# Side-chain replacements in a minibinder against a bacterial acyltransferase

The starting design is a 64-residue minibinder that lays its second and third helices against acyl-[acyl-carrier-protein]--UDP-N-acetylglucosamine O-acyltransferase from Candidatus Pelagibacterales.

Target sequence: MRYLKIKNNLVHSTAIIDWKNLIIGRNNKIGPYAVIGVSAQHPKKKDSGKIIIGNNNKINQFVSIHRPTNIRKKTYIGNNNFIMNSCTIDHDCILEDNITLSSNVILGGNIHIMTGSNIGMKVLIHQNQVIGSYSMIGMGSLITRKIKILPGFIYYGKPAKKIKYNTIGLKRNKISIKILNKEITKFNKIKK

Starting binder: SSKKEEAIRMAKRLMKEAKENGEDLLDVLEEAMNAFNESGEFSDEELDQILKAVTKAGEELEEQ

Predicted starting complex, target first:
Amino acid sequence: MRYLKIKNNLVHSTAIIDWKNLIIGRNNKIGPYAVIGVSAQHPKKKDSGKIIIGNNNKINQFVSIHRPTNIRKKTYIGNNNFIMNSCTIDHDCILEDNITLSSNVILGGNIHIMTGSNIGMKVLIHQNQVIGSYSMIGMGSLITRKIKILPGFIYYGKPAKKIKYNTIGLKRNKISIKILNKEITKFNKIKK
Amino acid sequence: SSKKEEAIRMAKRLMKEAKENGEDLLDVLEEAMNAFNESGEFSDEELDQILKAVTKAGEELEEQ
């Protein structure tokens, strides 16, 4: 079993992809036994709408990406994301850019992860959450529905608690305060 | 509250002084936000509002 070049992407021959309901860019790598386009895990809702994947994403083995629950919604993965093995991206999730999901991260439905966020191994995120830009969530954390993940903060625990504000990721990515202000403004529009 | 407004004013002044001294505005932001978080005086909503106000001020200073 090997990688095949399909639509300018590297796709492992064992990946199961609903191509009819996928809009995909280029330079993505989709690993072994990834499943893209599985039903939303809602017993009373029909899958509809499309999965959208941008460019330069790495989607490792056994990753599951679910279709949206509504024709007017999308499951969206932007650009330059690293999704490690065995992650679940449930229905209607939006992942922006430069996001790392470490191994075995489980996202509930309708989660919005903003640019530059780093999600540690085995993090579980309750549905309908917004994860602020350049935030970090420590390994094994539980993000419950009452927790707000502010841009630039590190969170850790079960349930997760705000630990500290940290600019290391901003500096490594050469993010100016102007760009950070744009991200904070966007966060405040989304988090409703 | 007046505490939130005072925090914003103090952080904006620190940002202005840092700009005048050629200091990295992200370092000042980090120090201020950690001080406010560690104080225990502010809710998450208040910290969000402080963060928004201070980063906007920092952007305005860099555009001068």
């Amino acid at each position: 079993m090997r990688y095949l070049k399909i639509k300018n992407n590297l796709v492992h021959s064992t990946a199961i992809i609903d191509w009819k309901n996928l809009i995909i860019g280029r330079n993505n790598k989709i690993g072994p036994y990834a499943v893209i386009g599985v039903s939303a895990q809602h017993p009373k809702k029909k899958d509809s709408g499309k999965i959208i994947i941008g460019n330069n994403n790495k989607i490792n083995q056994f990753v599951s990406i679910h279709r949206p629950t509504n024709i007017r919604k999308k499951t969206y993965i932007g650009n330059n994301n690293f999704i490690m093995n065995s992650c679940t991206i449930d229905h209607d999730c939006i992942l922006e850019d430069n996001i790392t999901l470490s191994s075995n991260v489980i996202l509930g439905g309708n989660i919005h992860i903003m640019t530059g966020s780093n999600i540690g191994m085995k993090v579980l995120i309750h549905q309908n959450q917004v994860i602020g830009s350049y935030s970090m969530i420590g390994m094994g954390s539980l993000i419950t529905r009452k927790i707000k993940i502010l841009p630039g903060f590190i969170y850790y625990g079960k349930p997760a608690k705000k630990i500290k504000y940290n600019t290391i990721g901003l500096k490594r990515n050469k993010i100016s305060i102007k760009i950070l202000n744009k991200e904070i403004t966007k966060f405040n529009k989304i988090k409703k | 509250s007046s505490k939130k407004e005072e925090a914003i004013r103090m952080a904006k002044r620190l940002m202005k002084e840092a700009k005048e001294n050629g200091e990295d505005l992200l370092d000042v932001l980090e120090e201020a936000m950690n001080a406010f978080n560690e104080s225990g005086e502010f809710s998450d909503e208040e910290l969000d509002q402080i963060l928004k106000a201070v980063t906007k001020a920092g952007e305005e200073l860099e555009e001068q």

Binder helix 2 covers the target's Phe153, Tyr165 and Leu170, while helix 3 follows the target helix bearing Ile177, Leu180 and Ile184. Around this hydrophobic surface, binder carboxylates pair with target lysines. All structures and binding outcomes here are predictions, with no measurements behind them.

Each round makes replacements in the baseline, the best binder so far.

## Round 1: tyrosine in place of Leu51

Leu51, on helix 3, rests against target Tyr165 and Ile184. Due to the tyrosine, the predicted interaction is severely undermined. No reliable pose emerges, perhaps because the rigid ring is too bulky for this space. Leucine stays.

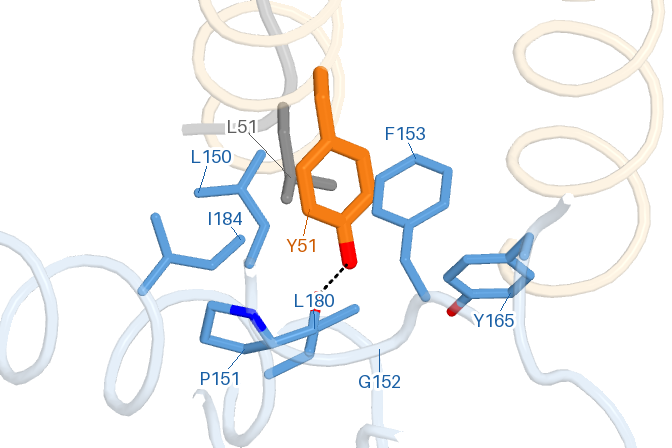
Tyrosine in place of Leu51 near target Tyr165 and Ile184, with the old side chain gray, the new one orange and target residues blue. Dashes in these pictures mark polar contacts in a single prediction; the text goes by what most predictions agree on, which may be fewer bonds.

## Round 2: lysine in place of Thr55

Thr55, on helix 3, nestles among target Leu180, Asn181 and Ile184. Lysine here sends predicted binding far below the baseline. The complex is uncertain, but a long, charged chain plausibly suits this largely nonpolar site poorly. Threonine stays.

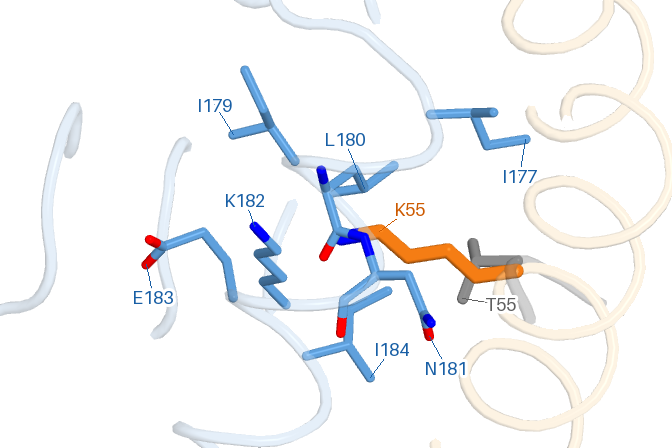
Lysine in place of Thr55, overlaid on the baseline pose near target Leu180, Asn181 and Ile184.

## Round 3: valine in place of Leu26

Leu26, on helix 2, touches target Leu170, Lys171 and Ile177. What happens to predicted binding with valine is that it drops sharply. No dependable pose remains. Valine may be too short to reach these partners, and is discarded.

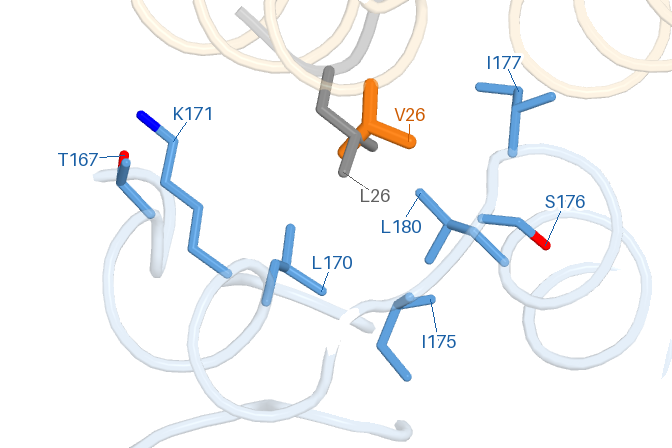
Valine in place of Leu26, near target Leu170, Lys171 and Ile177.

## Round 4: glutamine in place of Leu29

Leu29, on helix 2, leans on target Tyr165. Due to the glutamine, the modelled interaction is greatly weakened, with no convincing pose. A polar amide may substitute poorly for leucine beside the ring or within the binder's fold. Leucine stays.

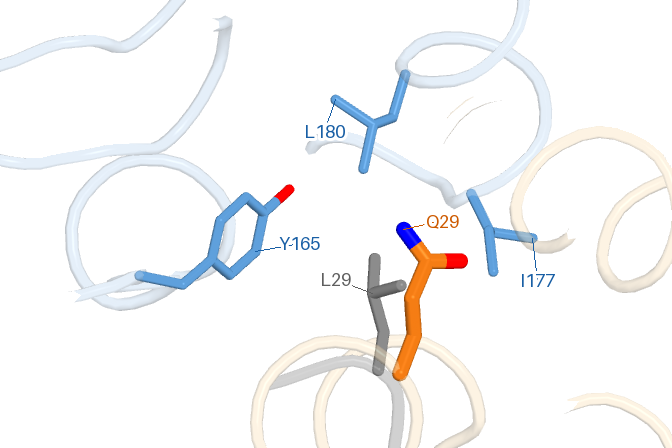
Glutamine in place of Leu29, overlaid on the baseline pose near target Tyr165.

## Round 5: replacing Leu25, Leu26, Asn34 and Asp48

Helix 2 takes phenylalanine in place of Leu25, which grazes target Ile177; serine in place of Leu26, which meets target Leu170, Lys171 and Ile177; and leucine in place of Asn34, which hydrogen-bonds to target Tyr165's backbone. Helix 3 takes tyrosine in place of Asp48, which touches target Leu150 and pairs with Lys191.

Together they leave predicted binding far below the baseline and are dropped. Lost packing or polar bonds could be responsible, but the pose is unresolved and no replacement can be singled out.

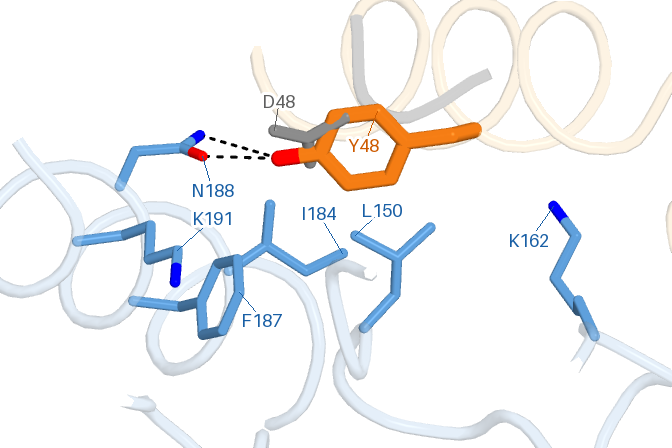
Tyrosine in place of Asp48, near target Leu150, Phe187 and Lys191.

## Round 6: glutamate in place of Leu26

Leu26 lies against target Leu170, Lys171 and Ile177. With glutamate, predicted binding falls steeply, and the binder finds no trustworthy placement. Despite the nearby lysine, this site seems to need leucine's nonpolar character as well as its reach. Leucine stays.

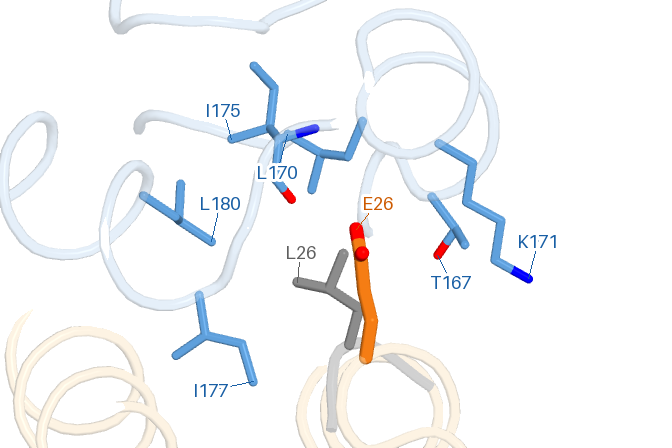
Glutamate in place of Leu26, near target Leu170, Lys171 and Ile177.

## Round 7: replacing Leu29, Thr55, Glu59 and Glu63

This round puts alanine in place of Leu29, beside target Tyr165, and isoleucine in place of Thr55, beside target Leu180, Asn181 and Ile184. It adds aspartate in place of Glu59, which hydrogen-bonds to target Asn181, and lysine in place of Glu63, which pairs with target Lys178.

Due to these replacements, the predicted interaction is badly undermined, and none is kept. Altered packing and charge repulsion are both possible causes, with no clear pose to separate them.

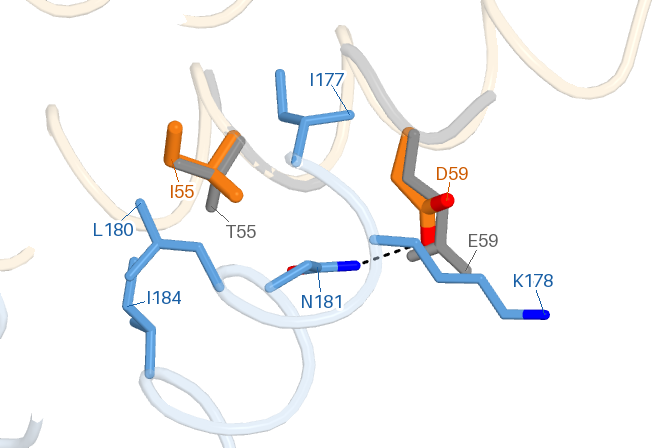
Isoleucine in place of Thr55 and aspartate in place of Glu59, near target Lys178, Asn181 and Ile184.

## Round 8: isoleucine in place of Leu25

Leu25, on helix 2, only brushes target Ile177. Isoleucine here puts predicted binding far below the baseline, with no settled pose. So faint a contact does not explain the loss. Leucine stays.

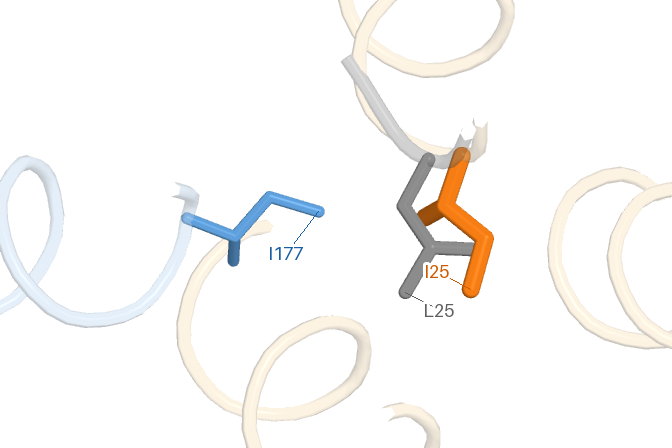
Isoleucine in place of Leu25, near target Ile177.

## Round 9: glycine in place of Glu30

Glu30, on helix 2, presses against target Tyr165 and Thr167, hydrogen-bonding to the latter's side chain and backbone. What happens to predicted binding with glycine is that it rises greatly, and Gly30 enters the baseline.

Glycine scarcely reaches either residue. Elsewhere, binder Leu25, Asp27 and Asn34 gain packing against target Ile177, Lys171 and Lys164, respectively, while binder Leu26 loses target Lys171. Removing the side chain may let the helix settle more comfortably. Hydrogen bonds do not always repay the cost of stripping water from a carboxylate.

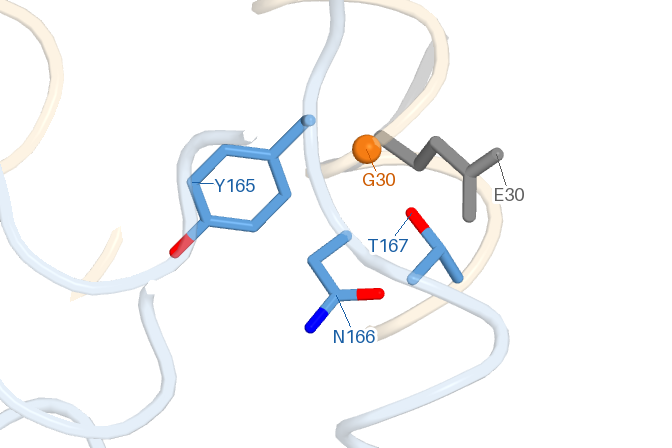
Glycine in place of Glu30, near target Tyr165, Asn166 and Thr167.

## Round 10: replacing Asp24, Leu29, Asp44 and Leu47

The binder takes histidine in place of Asp24, which pairs with target Lys171, and proline in place of Leu29, beside target Tyr165. It also takes leucine in place of Asp44 and methionine in place of Leu47, both contacting target Lys162.

Due to this set, the modelled interaction is greatly weakened, so the baseline stands. No credible pose emerges. Proline may disrupt helix 2, although its effect is not isolated.

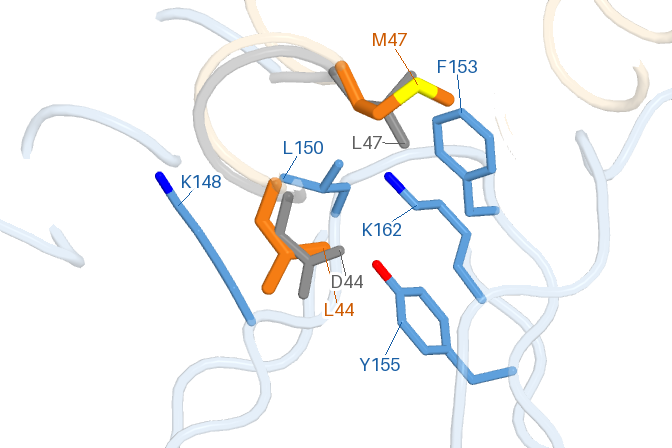
Leucine in place of Asp44 and methionine in place of Leu47, near target Phe153 and Lys162.

## Round 11: lysine in place of Leu14

Leu14, on helix 1, has no lasting contact with the target. Lysine here lifts predicted binding above the baseline and is carried forward. It makes no consistent contact either, so the interface does not explain the gain.

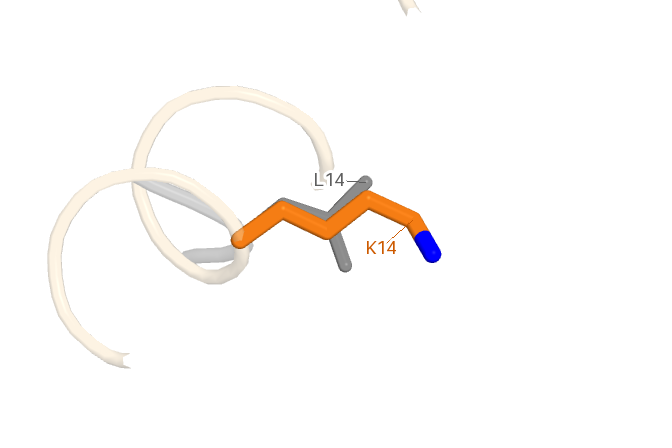
Lysine in place of Leu14, with no target residue close enough to draw.

## Round 12: replacing Asp27, Asp44, Glu45 and Glu62

This round puts tryptophan in place of both Asp27 and Asp44, and aspartate in place of Glu45. The originals form salt bridges with target Lys171, Lys162 and Lys191, respectively. It adds leucine in place of Glu62, which rests on target Ile177.

Predicted binding goes down sharply, and the set is discarded. Binder Trp27 meets target Thr167 and Ile168, and binder Trp44 meets target Lys148 and Leu150, but the salt bridges vanish and the new leucine only skims target Ile177. The added packing apparently cannot offset these combined losses.

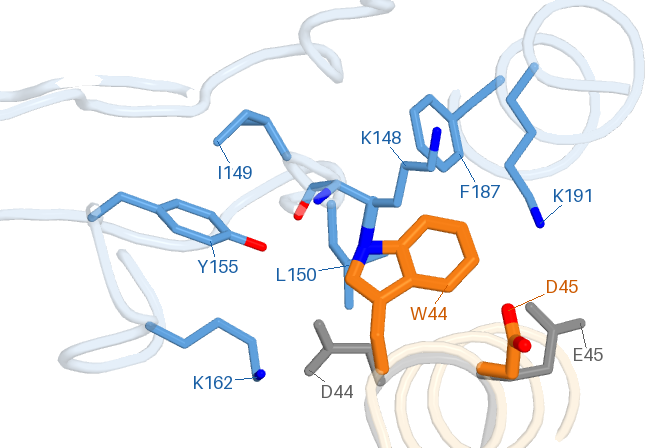
Tryptophan in place of Asp44 and aspartate in place of Glu45, near target Lys148, Lys162 and Lys191.

## Round 13: leucine in place of Glu59

Glu59, on helix 3, touches target Lys178 and hydrogen-bonds to Asn181. With leucine, the predicted interaction is essentially undisturbed. Leucine lies against both partners, suggesting that the hydrogen bond is dispensable. The baseline keeps glutamate.

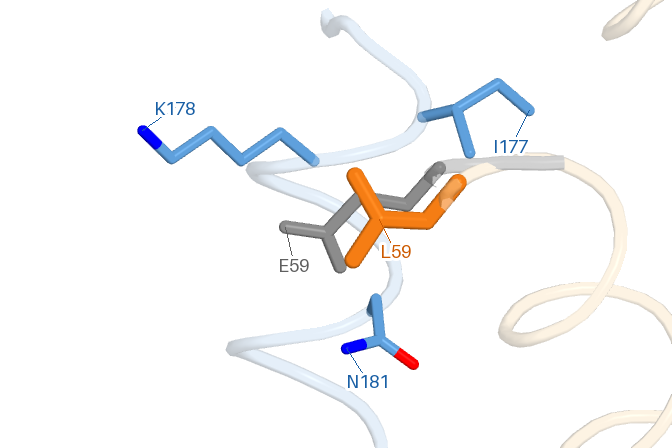
Leucine in place of Glu59, near target Lys178 and Asn181.

## Round 14: replacing Asn34, Asp48, Gly58 and Glu59

Helix 2 takes aspartate in place of Asn34, which contacts target Lys164 and Tyr165's backbone. Helix 3 takes leucine in place of Asp48, beside target Leu150 and Lys191; alanine in place of Gly58, which grazes target Ile177; and lysine in place of Glu59, beside target Lys178 and Asn181.

Together they raise predicted binding above the baseline, and all are kept. Asp34 preserves the packing and backbone hydrogen bond. Leu48 gives up target Leu150 and a salt bridge to lie against target Phe187 and Lys191. Ala58 rests on target Ile177, and Lys59 touches target Lys178 and Asn181. Better nonpolar contact may explain the gain, but no single replacement can claim it.

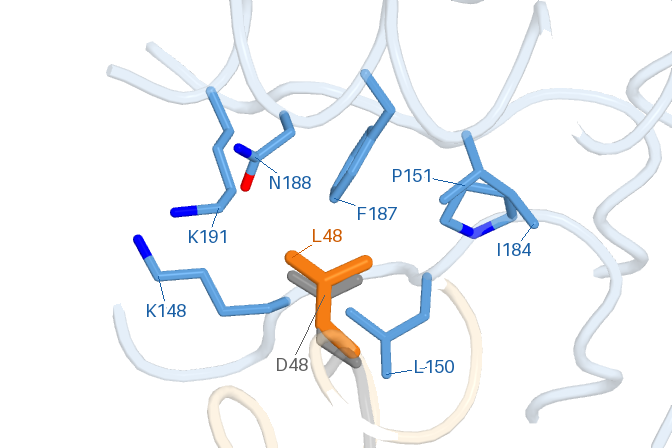
Leucine in place of Asp48, near target Leu150, Phe187 and Lys191.

## Round 15: alanine in place of Asp24

Asp24, in the loop before helix 2, forms a salt bridge with target Lys171. What happens to predicted binding with alanine is that it stays about level. The contact disappears, perhaps cheaply because binder Asp27 also pairs with that lysine. Aspartate stays.

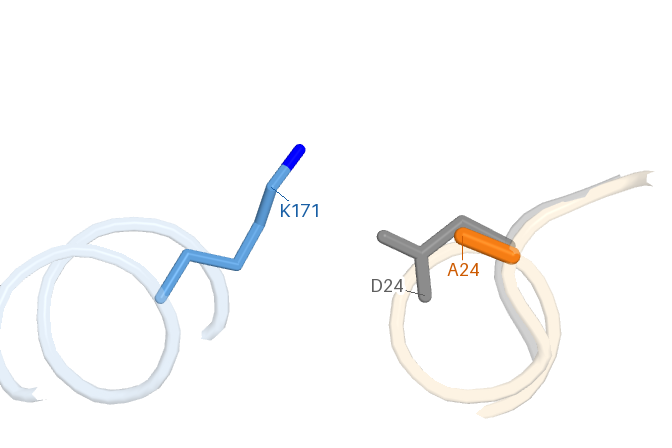
Alanine in place of Asp24, near target Lys171.

## Round 16: glutamate in place of Leu51

Leu51 still sits against target Tyr165 and Ile184. With glutamate, the modelled interaction is largely undisturbed, and the baseline stands.

Glutamate keeps both contacts and hydrogen-bonds to the tyrosine. Binder Leu26, Leu29 and Leu48 gain contact with target Lys171, Tyr165 and Asn188, respectively, while binder Lys59 loses target Asn181. Size may matter more here than polarity, though round 1 tested tyrosine on a different baseline.

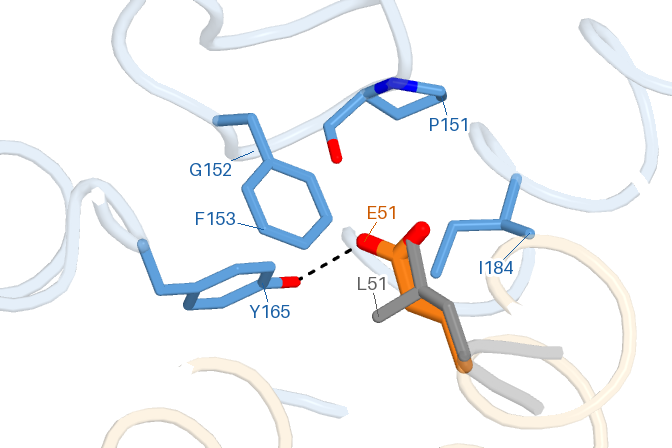
Glutamate in place of Leu51, near target Tyr165 and Ile184.

## Round 17: valine in place of Thr55

Thr55 meets target Leu180, Asn181 and Ile184. Valine here leaves predicted binding roughly flat against the baseline. It keeps those contacts, and binder Leu29 gains one with target Tyr165. Unlike lysine, valine mimics threonine's shape, which seems to matter more than the hydroxyl. Threonine stays.

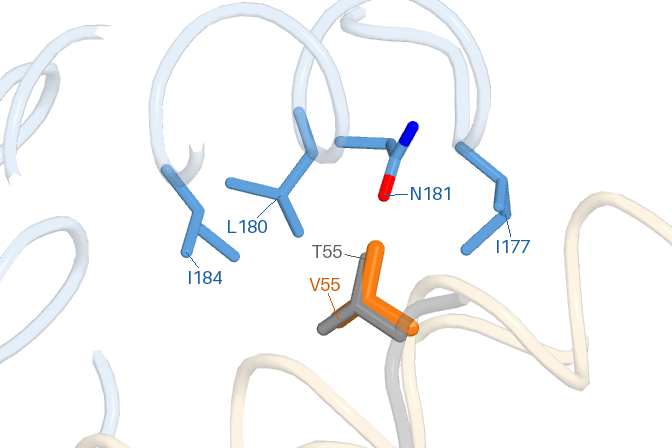
Valine in place of Thr55, near target Leu180, Asn181 and Ile184.

## Round 18: glutamate in place of Asp44

Asp44, on helix 3, pairs with target Lys162. With glutamate, predicted binding stays about where it was. The longer chain keeps that bridge and reaches target Lys148, hydrogen-bonding to its backbone. Greater flexibility may offset the extra contact. Aspartate stays.

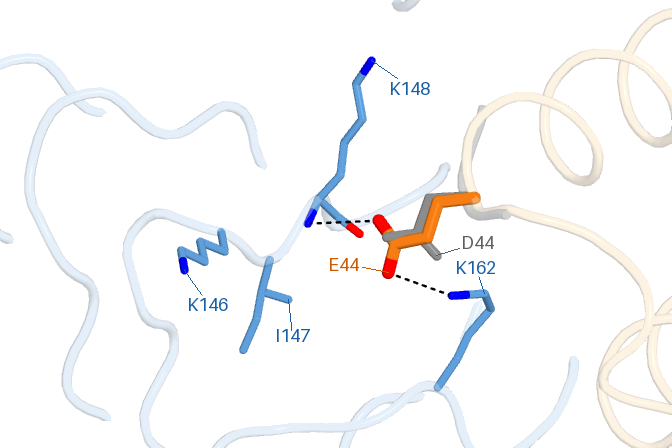
Glutamate in place of Asp44, near target Lys148 and Lys162.

## The final design

The best design comes from round 14 and is predicted to bind far better than the start. It carries Lys14, Gly30, Asp34, Leu48, Ala58 and Lys59.

Final binder: SSKKEEAIRMAKRKMKEAKENGEDLLDVLGEAMDAFNESGEFSDEELLQILKAVTKAAKELEEQ

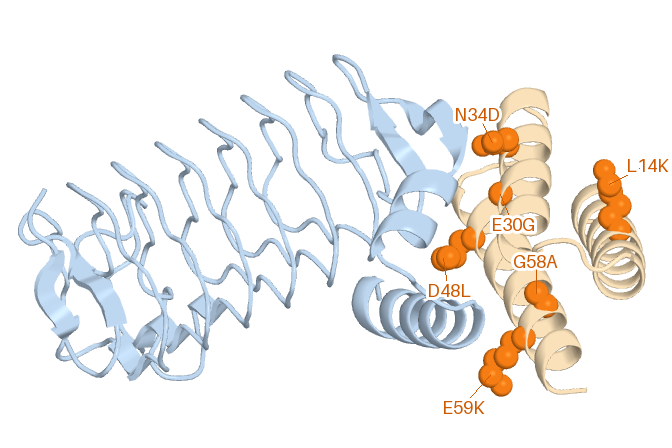
The final complex, with the target pale blue, the binder pale orange and side chains that differ from the start as orange spheres.

## What this target wants from a binder

The predictions favor closely fitted side chains over the target's hydrophobic surface. On the binder, that means leucine at 26 against target Leu170 and Ile177, a medium-sized chain at 51 against target Tyr165 and Ile184, and compact threonine or valine at 55. They also favor keeping binder Leu25 and Leu29, and strongly prefer glycine to glutamate at 30. Binder Met33 and Asn37 cover target Phe153 but are never varied.

Binder Leu48 and Ala58 are favored as part of a set with Asp34 and Lys59, while Lys14 helps for reasons the contacts leave open. Acidic residues at binder positions 27, 44 and 45 appear worth keeping opposite the target's lysines, whereas positions 24 and 59 are more forgiving.

The predictions disfavor a shorter or charged residue at 26, a bulky ring at 51, a long cation at 55, isoleucine at 25 and glutamine at 29. They also caution against trading several salt bridges at once for hydrophobic bulk.